Designing an antibody Fv against nitrogen regulatory protein P-II

One glutamate stands out on this bacterial target: it sits on a helix crowded with acidic side chains, and tyrosine, lysine and arginine from the starting antibody's light chain converge on it.

Target sequence: MKLLVFVLNKEEFLEDVLEAYVEAGVAGATLLDSEGMGRFLAYEVPLFAGFKEFMKGNKPYNKTIISVIKNDDIISRVKTLVDKVVGGLENPGTGIMFTIPVDWATGLVPEDEEV

Starting Fv: VH: EVQLQESGPGLVKPSETLSLTCTVSGFPLEIYAISWVRQPPGKGLEWLGVMITNILALYNSVFKSRLTISKDNSKNQVSLKLSSVTAADTAVYYCARKDHAPGTFQYWGQGTLVTVSS VL: DIVLTQSPDSLAVSLGERATINCRASESLYYYGSNKLHWFQQKPGQPPKLLIYRASNRASGIPDRFSGSGSRTDFTLTISSLQAEDVAVYYCHQYRLFLSTFGGGTKVEIK

Predicted structure:
């Protein structure tokens, strides 16, 4: 059982990413409004104003999508589908995706294992 | 190479059930949503519904009471059943795959004409 | 339910001239920085072919003379220099969260 975290820097992909989650069989997810340190420094601190040029593709907003997932096959499908949605997860400025182990959880929606 | 192909009877009698199959190849059906779209002769495109997972389907509200879409990943097939048909259900029926990059229908079948007639 | 209204219903344009097709949505299609409006071309006896996705992006293999513009509720497909092979019916299309709607179509002919 793992927590899947996706920090999406390009908000234009948000709904397409959520479609990919449903297609992969993710039973539920939570969306968080978030802001990266690089954006905060580039826009809020004058000393870092030159950093804005490196942030052009990641500009104002990111969304963090969190989901507790039992079935590792769902995680693999999410990675594959989201990679296609965003045109490559490895591309600079797209975001990051990672998992961490979850020892215990309650309140989970049953997963669709047949996806 | 991605392919979709519709098949089924070309003639269906009024009040009966129209049954069609979309057979797919060149991609894993389990991770793609497949929609059914129809086109009455000389008219526009009508979206009927989508099969998203093995158990999750969504339907156009106009057809929801008569329409069932299902899939069988082991056979690479998505099925359409439309009950209680009338002459208004005469159309070319297409299946289409939503592609993740454009976020819409990149690949279509060739379509199959279904005529509802006595 | 989203309604897409296309205008005109049909359009006759001389070869090499500009064709302009409009699509109006009953509500905004702009969600999280993206317009969920697409354009399809359909020739007789063929399935629809994707031209433009997310209002302004040309699909692979689509010639430069096709362009899309607009946002929210008002969208335009432009053919900058009409060719004989562009005679077809053009549909605007909304796809969002698995739900889909088509416009009524615009038939483009050579004058």
């Amino acid at each position: 059982m793992k927590l899947l975290v996706f920090v999406l820097n390009k908000e234009e992909f948000l709904e397409d990413v959520l479609e990919a989650y449903v297609e992969a069989g993710v039973a539920g997810a939570t969306l968080l409004d978030s802001e990266g340190m690089g954006r905060f420094l580039a826009y809020e601190v004058p000393l870092f104003a030159g950093f804005k040029e490196f942030m052009k593709g990641n500009k104002p907003y990111n969304k963090t999508i969190i989901s507790v997932i039992k079935n590792d096959d769902i995680i693999s499908r999410v990675k594959t589908l989201v990679d296609k949605v965003v045109g490559g997860l490895e591309n600079p400025g797209t975001g990051i995706m990672f998992t961490i182990p979850v020892d215990w959880a309650t309140g989970l929606v049953p997963e669709d294992e047949e996806v | 190479e991605v392919q979709l192909q519709e098949s089924g009877p070309g003639l269906v009698k009024p009040s009966e059930t129209l049954s069609l199959t979309c057979t797919v190849s060149g991609f894993p059906l389990e991770i793609y949503a497949i929609s059914w779209v129809r086109q009455p002769p000389g008219k526009g495109l009508e979206w009927l519904g989508v099969m998203i997972t093995n158990i999750l389907a969504l339907y156009n509200s106009v057809f929801k009471s008569r329409l069932t879409i299902s899939k069988d990943n082991s056979k690479n097939q998505v099925s359409l059943k439309l009950s209680s048909v009338t002459a208004a259900d005469t159309a070319v029926y297409y299946c289409a795959r939503k592609d993740h990059a454009p976020g819409t229908f990149q690949y279509w079948g060739q379509g199959t004409l279904v005529t509802v007639s006595s | 339910d989203i309604v897409l209204t296309q205008s005109p219903d049909s359009l006759a344009v001389s070869l090499g001239e500009r064709a302009t097709i409009n699509c109006r949505a009953s509500e905004s299609l702009y969600y999280y920085g993206s317009n969920k409006l697409h354009w399809f071309q359909q020739k007789p006896g063929q399935p629809p072919k994707l031209l433009i996705y997310r209002a302004s992006n040309r699909a692979s293999g689509i010639p430069d003379r096709f362009s899309g513009s607009g946002s929210r509720t008002d969208f335009t497909l432009t053919i900058s220099s009409l060719q004989a092979e562009d005679v077809a019916v053009y549909y605007c299309h909304q796809y969002r969260l698995f739900l889909s709607t088509f416009g009524g179509g615009t038939k483009v002919e050579i004058k």

That residue is Glu15, and its acidic helical neighbours include Glu12, Asp16, Glu19 and Glu23. The site also takes in a helical stretch from Arg77 to Val85 and a loop bearing Asp112. Antibody residues carry a heavy-chain or light-chain label and are numbered sequentially along each chain; unlabelled residues are the target's.

None of these antibodies has been made or assayed, so every structure and outcome is a prediction. Each candidate is built on and compared with the reference, the best design so far.

Heavy-chain Tyr32, in CDR-H1, hydrogen-bonds to Lys84. What does Y32W do?

Result: The modelled interface holds level. Tryptophan finds no lasting contact, and light-chain Ser34 leaves Glu12. The bond to Lys84 appears dispensable.

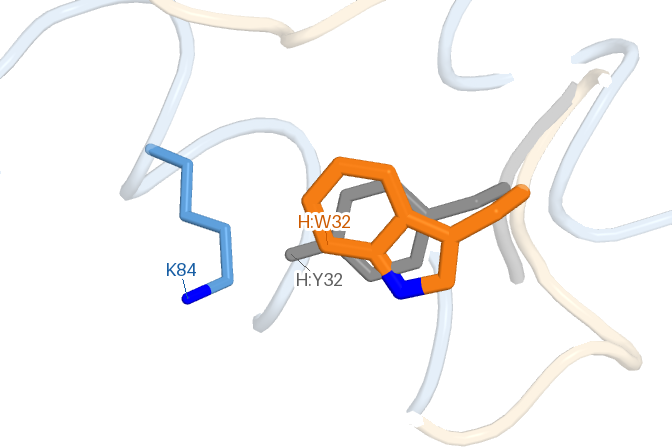
Heavy-chain Y32W near Lys84, with the old side chain gray, the new one orange and target residues blue. Here and below, any dashes link polar atoms that lie close in one sampled model; only those that persist from model to model count as bonds in the text.

Light-chain Tyr32, in CDR-L1, lies against Glu11, Leu14, Glu15 and Lys63, and its backbone hydrogen-bonds to that of Glu12. How does Y32I fare?

Result: The modelled interface deteriorates sharply, and no reliable complex emerges. A short, branched side chain probably cannot cover the surface that the ring spans.

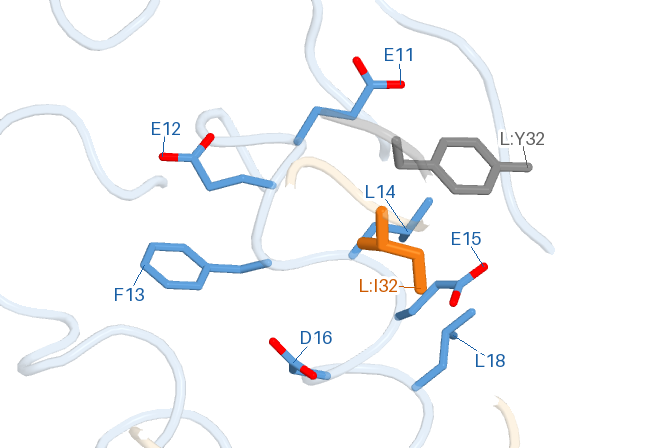
Light-chain Y32I overlaid on the reference pose, with Glu11, Leu14 and Glu15 among the residues drawn.

Heavy-chain Ile55, in CDR-H2, rests on Asp112. In CDR-L3, light-chain Arg96 packs and forms a salt bridge with Glu15, while the light-chain Leu97 backbone hydrogen-bonds to Glu19. What follows from heavy-chain I55V with light-chain R96H/L97F?

Result: Little changes overall. Valine keeps the contact, histidine trades the salt bridge for a hydrogen bond, and phenylalanine adds packing on Glu15, Leu18 and Glu19. CDR-L1 loses contacts with Glu12 and Lys63, so gains and losses may cancel.

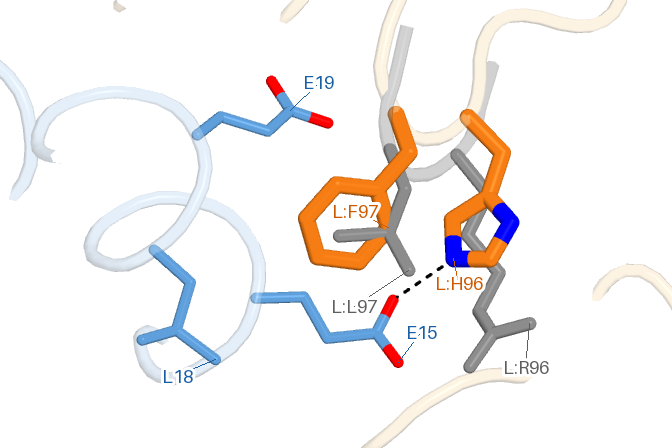
Light-chain R96H/L97F beside Glu15, Leu18 and Glu19.

Heavy-chain Glu30, in CDR-H1, only grazes Glu23 and Val115. Does E30D matter?

Result: The modelled interface is essentially unchanged. Aspartate just brushes Glu23, as suits a peripheral position keeping its charge.

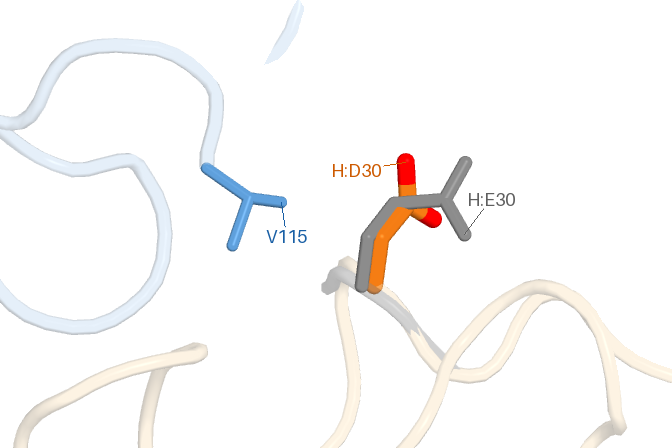
Heavy-chain E30D near Val115.

What happens when heavy-chain Ile55, resting on Asp112, takes the edit I55L?

Result: This candidate is on a par with the reference. Leucine makes the same contact, suggesting that exact shape matters little here.

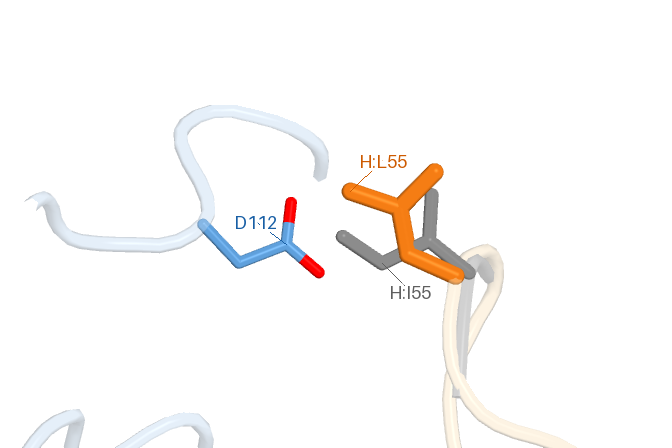
Heavy-chain I55L beside Asp112.

Heavy-chain Ile55 meets Asp112, light-chain Leu97 bonds to Glu19 through its backbone, and light-chain Phe98 covers Glu19, Val22 and Glu23. What about heavy-chain I55E with light-chain L97Y/F98M?

Result: A severe deterioration leaves the complex without a dependable model. Placing an acid beside Asp112 and removing the ring over Val22 are both plausible causes, but no edit can be singled out.

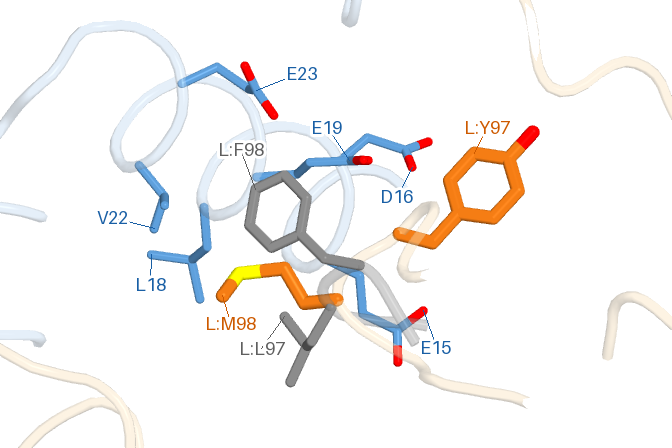
Light-chain L97Y/F98M, with Glu15, Leu18, Glu19, Val22 and Glu23 among the residues drawn.

Light-chain Tyr31 lies against Glu15, light-chain Ser34 touches Glu12, and light-chain Arg96 pairs with Glu15. How does light-chain Y31V/S34L/R96F compare?

Result: The modelled interface deteriorates. Valine scarcely reaches Glu15, leucine stays on Glu12, and phenylalanine packs on Glu15 without pairing with its charge. Some contacts form elsewhere, including a salt bridge from light-chain Lys36 to Glu15, but heavy-chain Lys98 loses Glu23 and heavy-chain His100 loses Leu81 and Lys84. Together, the greasier side chains seem ill suited to this acidic patch.

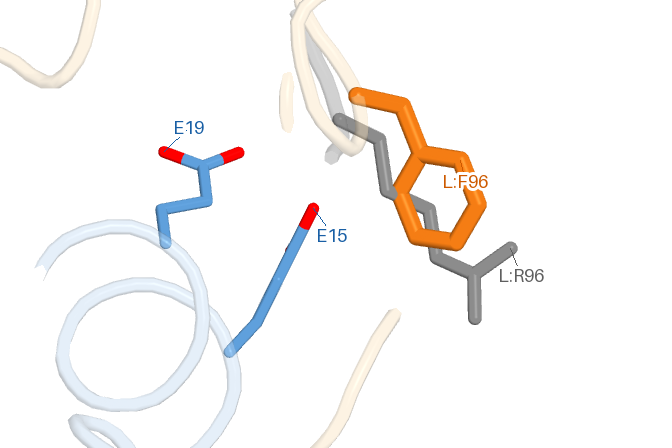
Light-chain R96F beside Glu15 and Glu19.

Heavy-chain Tyr32 still hydrogen-bonds to Lys84. What is the effect of Y32V?

Result: No real difference appears. Valine has no persistent contact, and with both large and small replacements tolerated, this tyrosine probably contributes little.

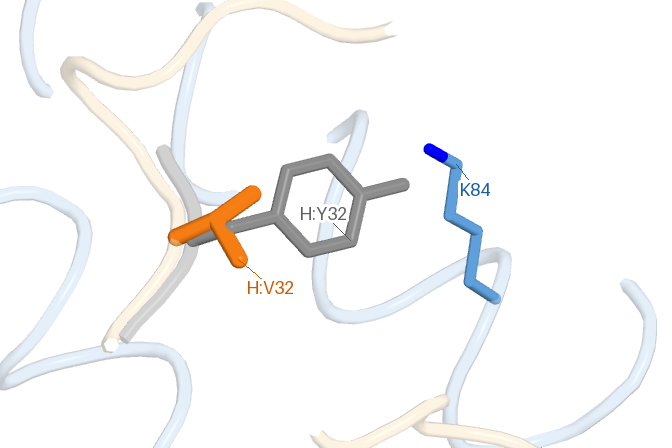
Heavy-chain Y32V near Lys84.

Heavy-chain Lys98, in CDR-H3, forms salt bridges with Glu19 and Glu23. What does K98D bring?

Result: The modelled interface deteriorates drastically, with no trustworthy placement of the antibody. Reversing the charge presumably turns attraction to both glutamates into repulsion.

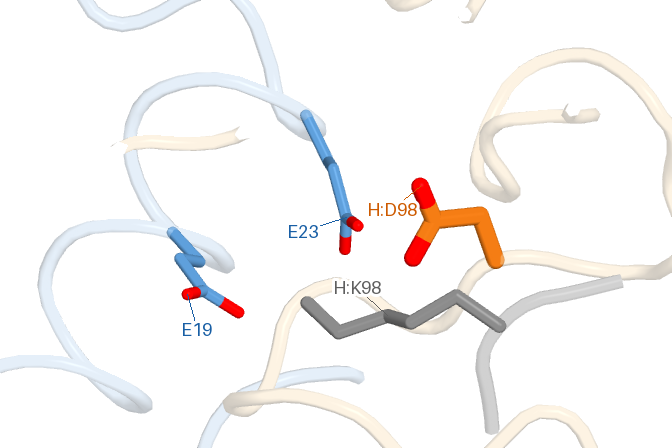
Heavy-chain K98D overlaid on the reference pose beside Glu19 and Glu23.

Heavy-chain Ile31, in CDR-H1, nestles against Arg77 and Leu81. How does I31V perform?

Result: The modelled interface improves, and this candidate becomes the reference. Valine touches the same residues, so the contacts do not explain the gain; the smaller side chain may simply fit more easily.

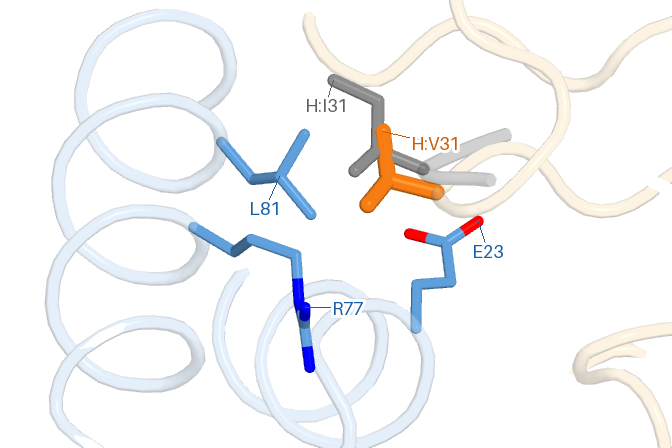
Heavy-chain I31V with Glu23, Arg77 and Leu81.

In this reference, light-chain Leu97 touches Glu15 and keeps its backbone bond to Glu19. What does L97F do alone?

Result: The modelled interface stays about level. The ring extends packing to Leu18 and Glu19, but heavy-chain His100 leaves Lys84 and Val85, and light-chain Arg96 stops packing on Glu15. These losses may offset the added coverage.

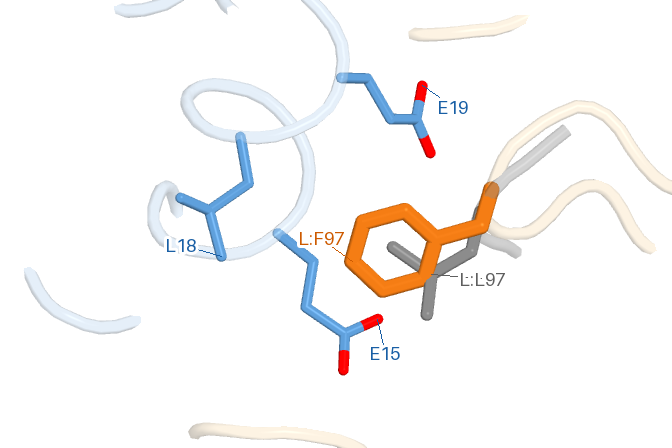
Light-chain L97F against Glu15, Leu18 and Glu19.

Light-chain Lys36, in CDR-L1, lies against Glu15 and forms a salt bridge with Asp16. Does K36R change things?

Result: The two designs come out much alike. Arginine pairs with Glu15 instead, while contacts shift elsewhere, notably around heavy-chain His100. Either positive side chain seems able to find an acidic partner.

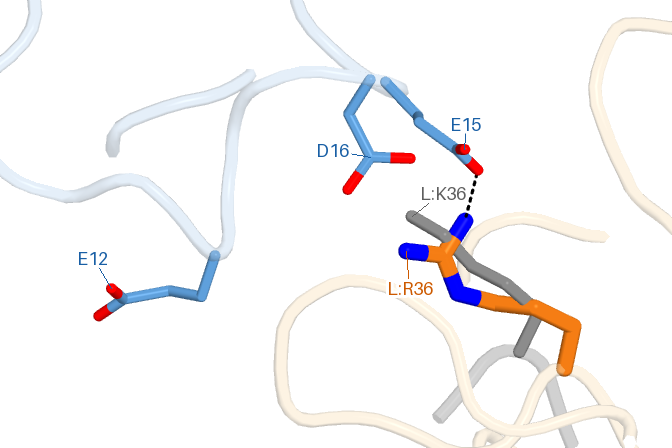
Light-chain K36R near Glu12, Glu15 and Asp16.

Light-chain Ser34, in CDR-L1, sits against Glu12. What comes of S34E?

Result: The modelled interface deteriorates greatly, and no convincing arrangement is found. The new carboxylate is likely repelled by Glu12 and nearby Asp16.

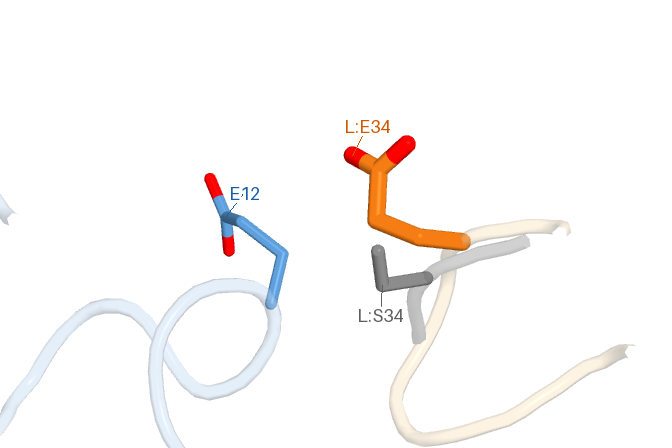
Light-chain S34E beside Glu12.

Light-chain Arg96 packs on Glu15 and pairs with its charge. How does R96H fare by itself?

Result: Here the modelled interface deteriorates. Histidine still packs on Glu15 and hydrogen-bonds to it, but the salt bridge goes, as does packing by light-chain Lys36 on Glu15. A mostly neutral ring is probably a poorer partner, a cost that accompanying edits may have masked earlier.

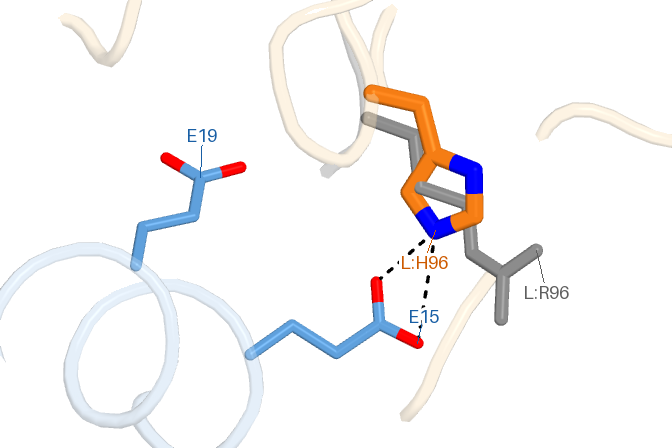
Light-chain R96H beside Glu15 and Glu19.

Heavy-chain Ile55 has no stable contact in the present reference, light-chain Ser34 touches Glu12, and light-chain Leu97 meets Glu15 and Glu19. What does heavy-chain I55V with light-chain S34R/L97F yield?

Result: The modelled interface improves, and all three edits pass into the reference. Valine reaches Asp112, arginine lies along Glu12 and Phe13 and forms a salt bridge with Asp16, and phenylalanine covers Glu15, Leu18 and Glu19. Light-chain Lys36 gains a salt bridge to Glu15, though light-chain Arg54 gives up Asp16 and light-chain Tyr32 loses Glu12 and Lys63. Since L97F alone makes little difference, the added positive charge is an appealing explanation, but no candidate isolates it.

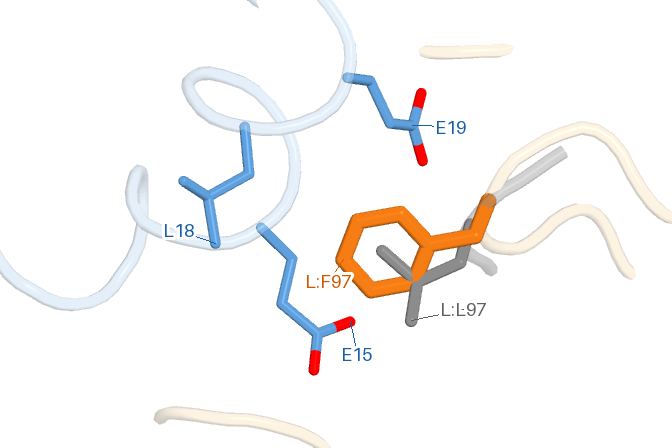
Light-chain L97F with Glu15, Leu18 and Glu19.

Heavy-chain Pro102, in CDR-H3, makes no sustained contact with the target. What does P102V do?

Result: An improvement in the modelled interface makes this the new reference. Valine also stays clear of the target, while heavy-chain Tyr32 exchanges its bond to Lys84 for packing on Leu81. The contacts offer no clear explanation; releasing proline's backbone constraint may let the loop settle differently.

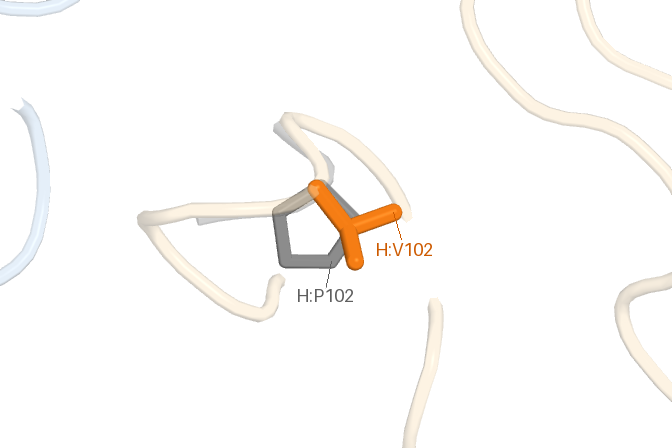
Close-up of heavy-chain P102V, with no target residue near enough to be drawn.

The best design overall carries heavy-chain I31V/I55V/P102V and light-chain S34R/L97F. Its interface is predicted with confidence and is greatly improved over the start.

Final Fv: VH: EVQLQESGPGLVKPSETLSLTCTVSGFPLEVYAISWVRQPPGKGLEWLGVMITNVLALYNSVFKSRLTISKDNSKNQVSLKLSSVTAADTAVYYCARKDHAVGTFQYWGQGTLVTVSS VL: DIVLTQSPDSLAVSLGERATINCRASESLYYYGRNKLHWFQQKPGQPPKLLIYRASNRASGIPDRFSGSGSRTDFTLTISSLQAEDVAVYYCHQYRFFLSTFGGGTKVEIK

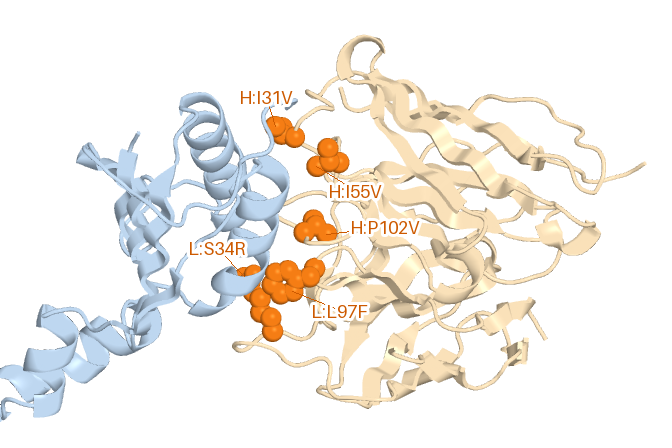
The whole final complex, with the target pale blue, the antibody pale orange and side chains that differ from the start as orange spheres.

The predictions favor positive charge facing the acidic helix: heavy-chain Lys98 at Glu19 and Glu23, light-chain Arg96 at Glu15, and lysine or arginine at light-chain position 36. Light-chain Arg34, pairing with Asp16, fits this pattern, although it arrives with other edits.

They also favor aromatic cover along that helix, most clearly light-chain Tyr32 across Glu11, Leu14 and Glu15. Light-chain Tyr31 on Glu15 and light-chain Phe98 over Val22 look worth keeping, though neither is changed alone, and light-chain position 97 accepts leucine or phenylalanine. Heavy-chain His100, never edited, links Glu23 to Lys84 and Val85. Valine is preferred to isoleucine at heavy-chain position 31, against Arg77 and Leu81, and to proline at heavy-chain position 102. Heavy-chain positions 30, 32 and 55 tolerate some variation.

The models argue against acids at heavy-chain position 98 or light-chain position 34, against swapping the light-chain Tyr32 ring for a short aliphatic side chain, and against giving up the charge of light-chain Arg96.